Reading the interface between a nanobody and a bacterial VOC domain protein

The surface this nanobody covers is mostly a helix, together with the loop and strand that follow it and the edge of a neighbouring helix. It belongs to a bacterial VOC domain-containing protein.

The target, possibly one domain of the full protein: MTNRLSPVPEGFHTVTPYLMVPDADRMVGFMEQTFAAEETFRARGSAGGTHVEVRVGDSMVMIGGLPGRDPQPAAIFLYMGGVDDIYGRALAAGATPIEEPEDRHSDGDRRAGFADPFGNSWFVAQRIEDISREELQERYDGRA

The starting nanobody: EVQLVESGGGLVQAGGSLRLSCVASGISISDDRMAWYRQPPGNERDWVATIFEEKTYYADSVKGRFTVSRDNAKNTLYLQMNSLEPEDTATYYCWDVDNRIWGQGTLVTVSS

Predicted starting complex, target first:
Amino acid sequence: MTNRLSPVPEGFHTVTPYLMVPDADRMVGFMEQTFAAEETFRARGSAGGTHVEVRVGDSMVMIGGLPGRDPQPAAIFLYMGGVDDIYGRALAAGATPIEEPEDRHSDGDRRAGFADPFGNSWFVAQRIEDISREELQERYDGRA
Amino acid sequence: EVQLVESGGGLVQAGGSLRLSCVASGISISDDRMAWYRQPPGNERDWVATIFEEKTYYADSVKGRFTVSRDNAKNTLYLQMNSLEPEDTATYYCWDVDNRIWGQGTLVTVSS
Repeated sequence: MTNRLSPVPEGFHTVTPYLMVPDADRMVGFMEQTFAAEETFRARGSAGGTHVEVRVGDSMVMIGGLPGRDPQPAAIFLYMGGVDDIYGRALAAGATPIEEPEDRHSDGDRRAGFADPFGNSWFVAQRIEDISREELQERYDGRA
Repeated sequence: EVQLVESGGGLVQAGGSLRLSCVASGISISDDRMAWYRQPPGNERDWVATIFEEKTYYADSVKGRFTVSRDNAKNTLYLQMNSLEPEDTATYYCWDVDNRIWGQGTLVTVSS
């Protein structure tokens, strides 16, 4: 009997972000400082660059680093606790503000947003109010 | 020569206060994002506070007890630490985010 190989590697999800940056070490450092992320694997990439895998919460993020590469900005939304703490860490790690931490009653979330030194947009939110999808639409309709 | 030099560390009893200074030379820090980090014995360097455009941000563990500020005329960043606890024992580092420069560190020891 043989164990069937899963198409999704352990620790990954079907959708896995892939960040392409000129400096993988700087990208990893930003994520470690900002999200308490953990580097789990590193290898030389097939094109001579660096491949890194970094865990953030329950999710894996892949990083492709190659000197001289123009960044390809991504937008990533994270649900994590400690939104205000993360925002202050992000600024200290070189991010620029997009949105200061604020309760967004239209969504039931406390949310913040920042751009990292490579231009990726990061939005971090924590659920503070459980609202139904029906109520969510009502709140959107009634905002003004 | 560009430097950040911290001072003001020392031994203090729990409940006490200290004020740390970080003096910059060779650069101006008046427009920079600046931060304080600390490294407890045997642990990684951990974020404490950030100041940017007169707004301040604090780690949850120090909020309400620590205040970051700066004096642009003296080119100096400050960390006022009140109600100190043994868990605050660490080497404290000044970080200039925009120039990517660390200070040398100053040791704070809080005894119970």

Every structure and binding outcome here is a computer prediction, not a measurement. Residues are numbered sequentially along each chain, without an antibody scheme. Each mutant is made from the best design so far, the incumbent, and compared with it.

Binder K55, in CDR2, forms a salt bridge with target E100, while binder V97, in CDR3, rests against target A92. What's the verdict on K55→R with V97→G?

Prediction: Unfavourable, with far weaker binding. No reliable bound arrangement emerges, and this pair alone cannot tell us which edit is responsible.

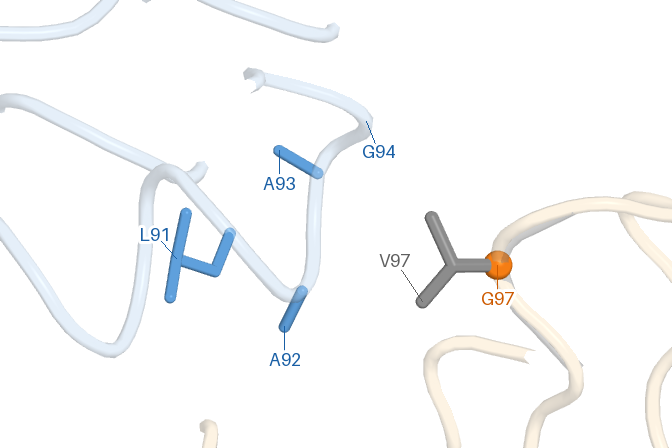
V97→G overlaid on the incumbent's pose near target A92, with the old side chain gray, the new orange and target residues blue. These views use one predicted model apiece and draw its polar contacts as dashes; only those that persist from model to model count as bonds in the text.

Binder Y57, in CDR2, lies across target Y87, G88 and L91. If Y57→R were made along with V97→R, beside target A92, would you call the result a stronger or weaker binder?

Prediction: Much weaker. The nanobody cannot be placed with confidence. Two long, charged side chains may be a poor match for this largely nonpolar patch.

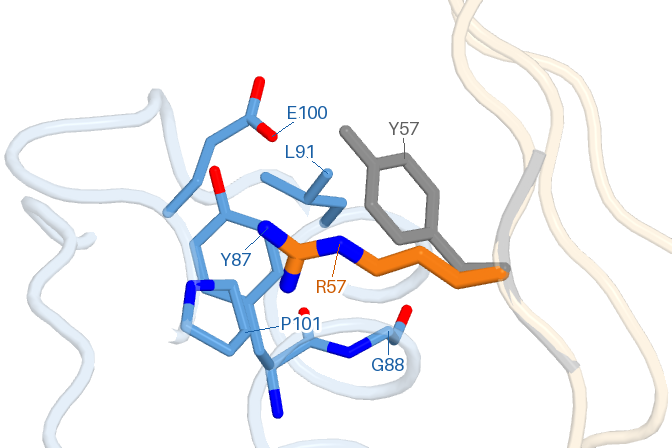
Y57→R overlaid on the incumbent's pose near target Y87, G88 and L91.

Now take K55→R alone, changing only the lysine paired with target E100. Does binding rise?

Prediction: No, it falls steeply, again without a convincing pose. This edit is enough to cause a large loss in the starting design. Arginine keeps the positive charge, so the contacts offer no clear explanation.

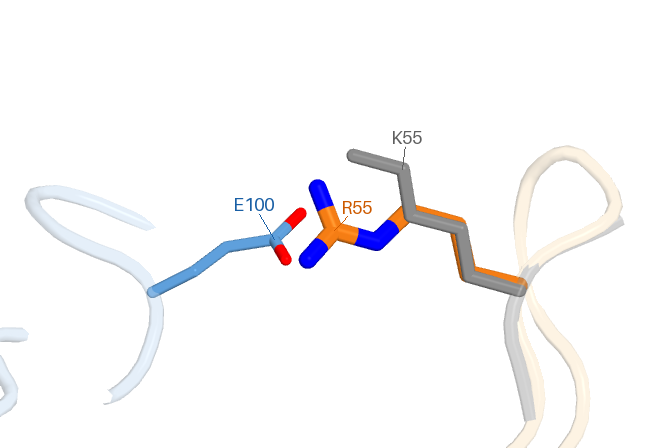
K55→R overlaid on the incumbent's pose beside target E100.

Binder R33, in CDR1, hydrogen-bonds to the backbone of target G94 and A95 and leans on that glycine. Does R33→S enhance binding?

Prediction: No, it greatly reduces binding, and the placement becomes uncertain. Serine is probably too short to reach the same backbone atoms.

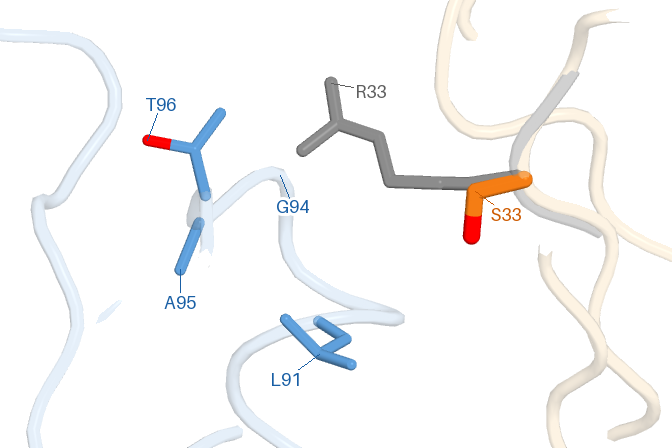
R33→S overlaid on the incumbent's pose near target G94 and A95.

Return to the binder's lysine at target E100 and its tyrosine over target Y87, G88 and L91. What's the verdict on K55→H with Y57→I?

Prediction: Neutral. Binding is about unchanged, and the starting design remains the incumbent. Histidine only grazes target E100, and isoleucine keeps target Y87 and G88. Binder R33 gains a hydrogen bond to the backbone of target L91, one of several shifts that may offset the lost salt bridge.

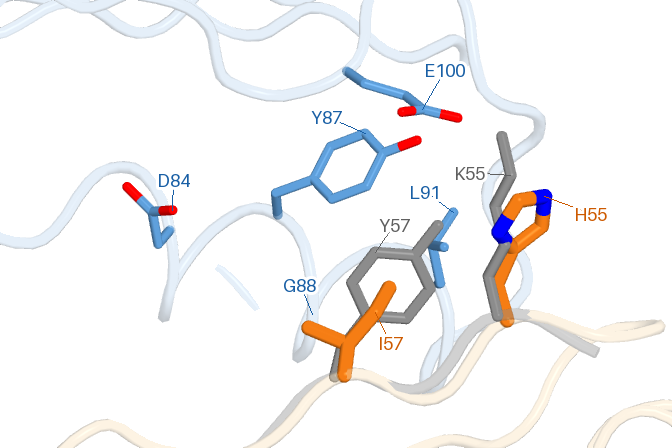
Y57→I and K55→H with target Y87, G88, L91 and E100.

Binder F52, in CDR2, sits against target P97. If F52→Y were combined with V97→G, removing the side chain that meets target A92, would the binder be stronger or weaker?

Prediction: Stronger, and both edits are carried forward. Tyrosine touches target L91 as well as P97. Glycine hardly reaches target A92, but binder R33 and T50 now do, and R33 also bonds to the target L91 backbone. A closer fit around the helix is plausible, though neither edit can take sole credit.

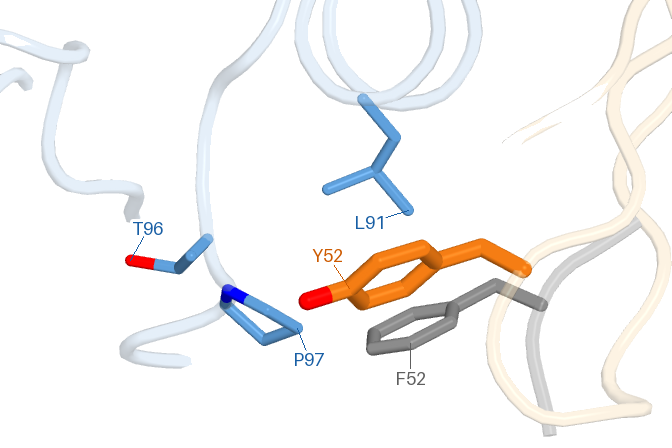
F52→Y with target L91, T96 and P97.

Binder E53, in CDR2, has no lasting contact with the target. Does binding rise after E53→K?

Prediction: Yes, it rises, and this mutant becomes the incumbent. Lysine makes no lasting contact either. Reversing the charge might ease the approach to acidic target residues such as E100, but that is conjecture.

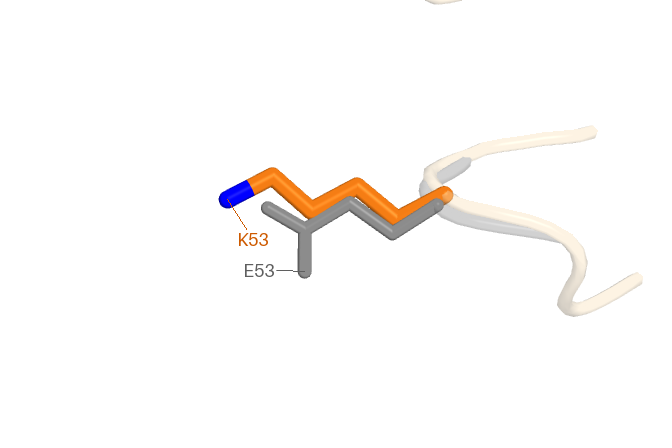
E53→K, with no target residue close enough to draw.

Binder S28, in CDR1, has no regular target partner, and binder K55 still pairs with target E100. Does S28→T with K55→R enhance binding?

Prediction: No, binding is essentially unaltered, so neither edit is kept. Neither new residue holds on to the target, and binder D46 loses its salt bridge to target R89. Notice that K55→R is tolerated here, which suggests that its effect depends on the surrounding sequence.

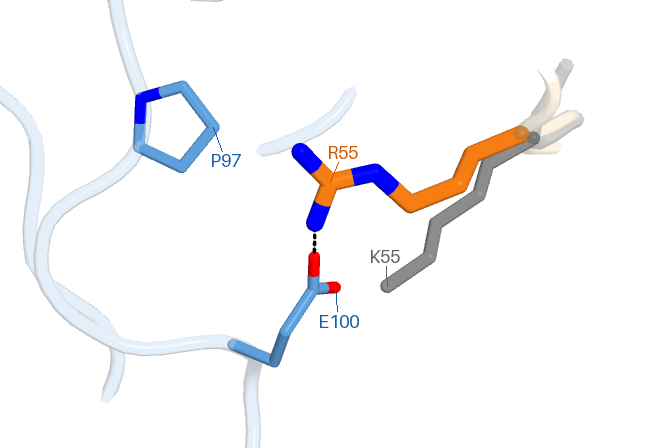
K55→R with target P97 and E100.

In the incumbent, R33 hydrogen-bonds to the backbone of target L91 and A95 and touches target A92 and G94. What's the verdict on R33→N?

Prediction: Neutral, with similar binding, and the incumbent stays. Asparagine preserves those hydrogen bonds and nestles against target L91. Binder A35 and Y37 gain contact with target A92, while bonds from binder D46 and D60 to target R89 and D85, respectively, disappear. Apparently this position can do without a positive charge.

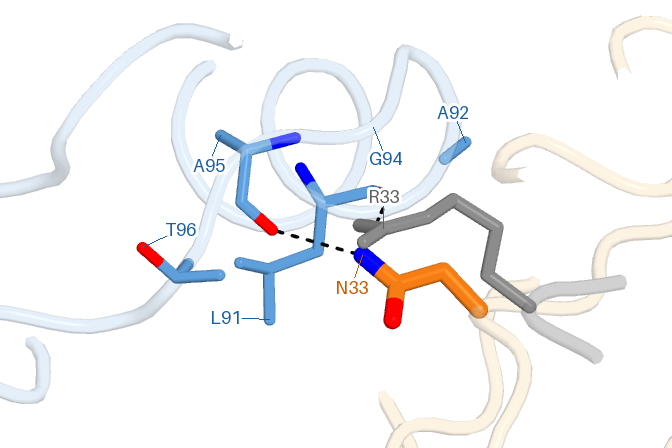
R33→N with target L91, A92, G94 and A95.

Binder D98, in CDR3, does not consistently touch the target. With D98→N, would you expect a stronger or weaker binder?

Prediction: Neither; it is comparable to before, and the edit is dropped. Asparagine finds no partner either, so removing a negative charge does not seem to help everywhere.

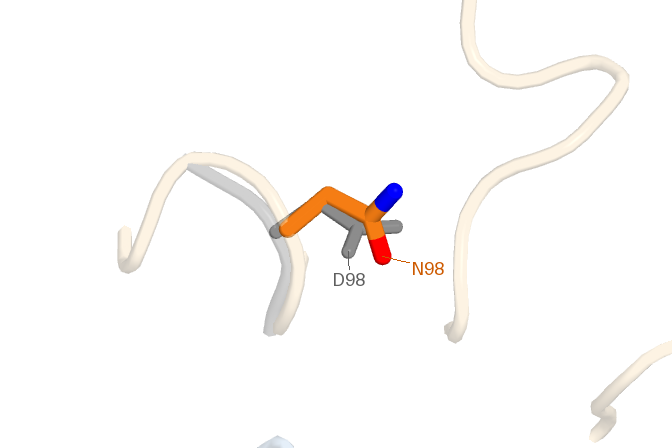
D98→N, with no target residue near enough to show.

Consider again binder R33, bonded to the backbone of target L91 and A95, and binder K55, paired with target E100. Does binding rise after R33→T with K55→S?

Prediction: No, it falls sharply. The nanobody adopts a different pose, with threonine bonding to the backbone of target G49 and serine left without a partner. Shortening both side chains probably removes links that held the original arrangement.

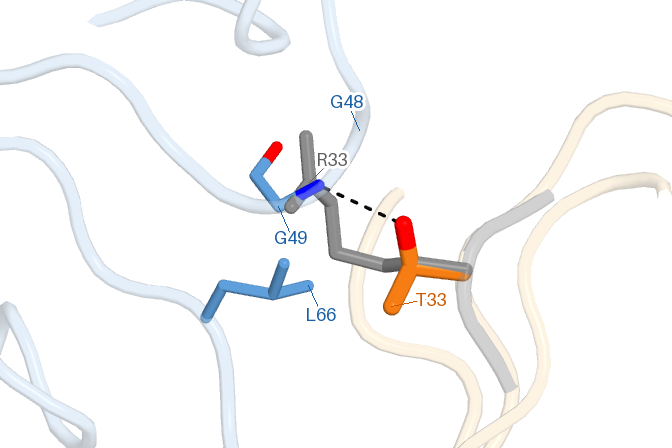
R33→T near target G48, G49 and L66, with the incumbent overlaid on the new pose.

Start from those same contacts, arginine on the target backbone and lysine at target E100. Does R33→N with K55→R enhance binding?

Prediction: Yes, it enhances binding, and both edits join the incumbent. Asparagine keeps the backbone bonds, binder A35 and Y37 meet target A92, and binder R55 forms the salt bridge to target E100. Since R33→N alone is neutral and K55→R brings no gain in the earlier mutants, the benefit seems to require the combination. Perhaps the smaller residue seats the nanobody in a way that suits arginine at 55.

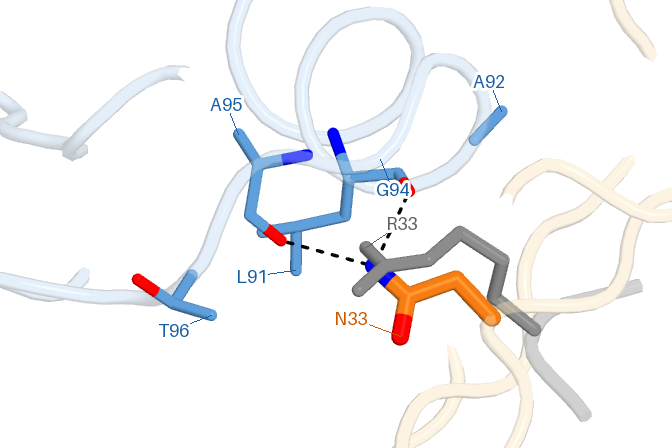
R33→N beside target L91, A92, G94 and A95.

Binder N33 now holds the backbone of target L91 and A95, while binder Y57 touches target Y87 and L91 and hydrogen-bonds to target E100. What's the verdict on N33→G with Y57→F?

Prediction: Unfavourable, with weaker binding. Glycine makes no sustained contact, and binder A35 leaves target A92. Phenylalanine covers target Y87, G88 and L91 but has no hydroxyl to offer target E100. Both edits remove hydrogen bonds, so either could contribute.

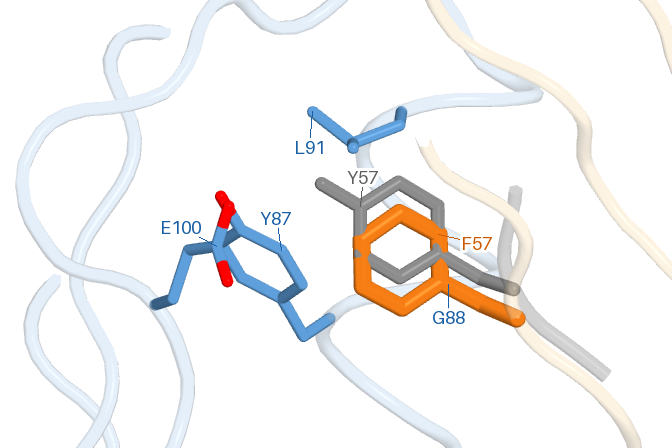
Y57→F with target Y87, G88, L91 and E100.

Suppose only the asparagine bonded to target L91 and A95 changes. Would N33→K give a stronger or weaker binder?

Prediction: Far weaker. Lysine lies along target L91, G94, A95 and T96 without the backbone hydrogen bonds. Those bonds appear to matter more than broader contact, and the flat donor groups of asparagine and arginine may present them better than lysine's flexible tip.

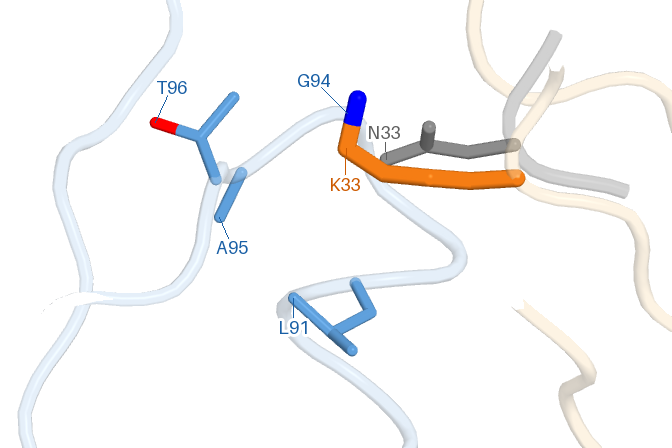
N33→K with target L91, G94, A95 and T96.

Binder T50, in CDR2, hydrogen-bonds to the backbone of target G88 and touches target L91 and A92. Binder R100, in CDR3, rests against the similarly charged target R26. Does binding rise after T50→Y with R100→Q?

Prediction: No, it falls a long way, leaving no dependable pose. Tyrosine may be too bulky so near the helix, outweighing any relief of charge repulsion, but the two edits are not tested separately.

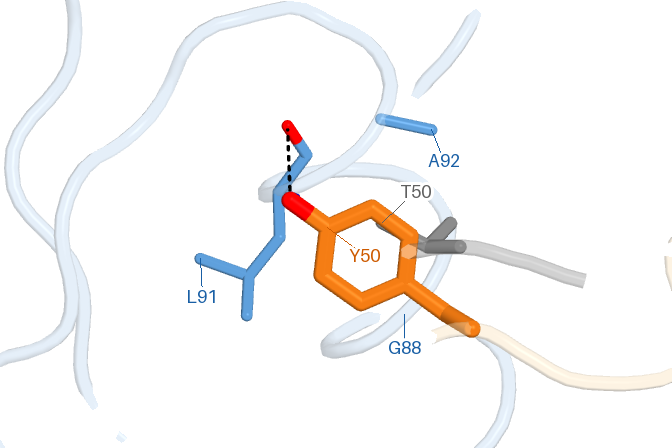
T50→Y overlaid on the incumbent's pose near target G88, L91 and A92.

The best design overall carries R33→N, F52→Y, E53→K, K55→R and V97→G. It is predicted to bind far better than the start, with a confidently modelled interface.

Its sequence: EVQLVESGGGLVQAGGSLRLSCVASGISISDDNMAWYRQPPGNERDWVATIYKERTYYADSVKGRFTVSRDNAKNTLYLQMNSLEPEDTATYYCWDGDNRIWGQGTLVTVSS

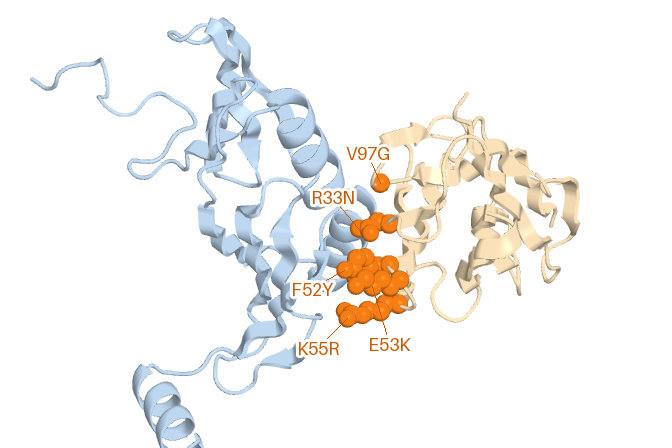
The final complex, with the target pale blue, the binder pale orange and side chains that differ from the start as orange spheres.

So what does this target want? Its glycines and alanines leave backbone accessible, and the predictions favour side chains that hydrogen-bond to it: binder N33 to target L91 and A95, binder T50 to target G88, and binder W95 to target A92. Aromatic residues surround these bonds. Binder W47 covers the helix, Y37 meets target A92 and Q33, Y52 spans target L91 and P97, and Y57 lies on target Y87 and L91 while bonding to target E100.

The predictions also favour lysine at binder position 53, and arginine at 55 when asparagine occupies 33. They disfavour residues at binder position 33 that give up the backbone bonds. Less certainly, because the evidence comes from paired edits, they argue against a bulky ring at binder position 50 and arginines at 57 and 97.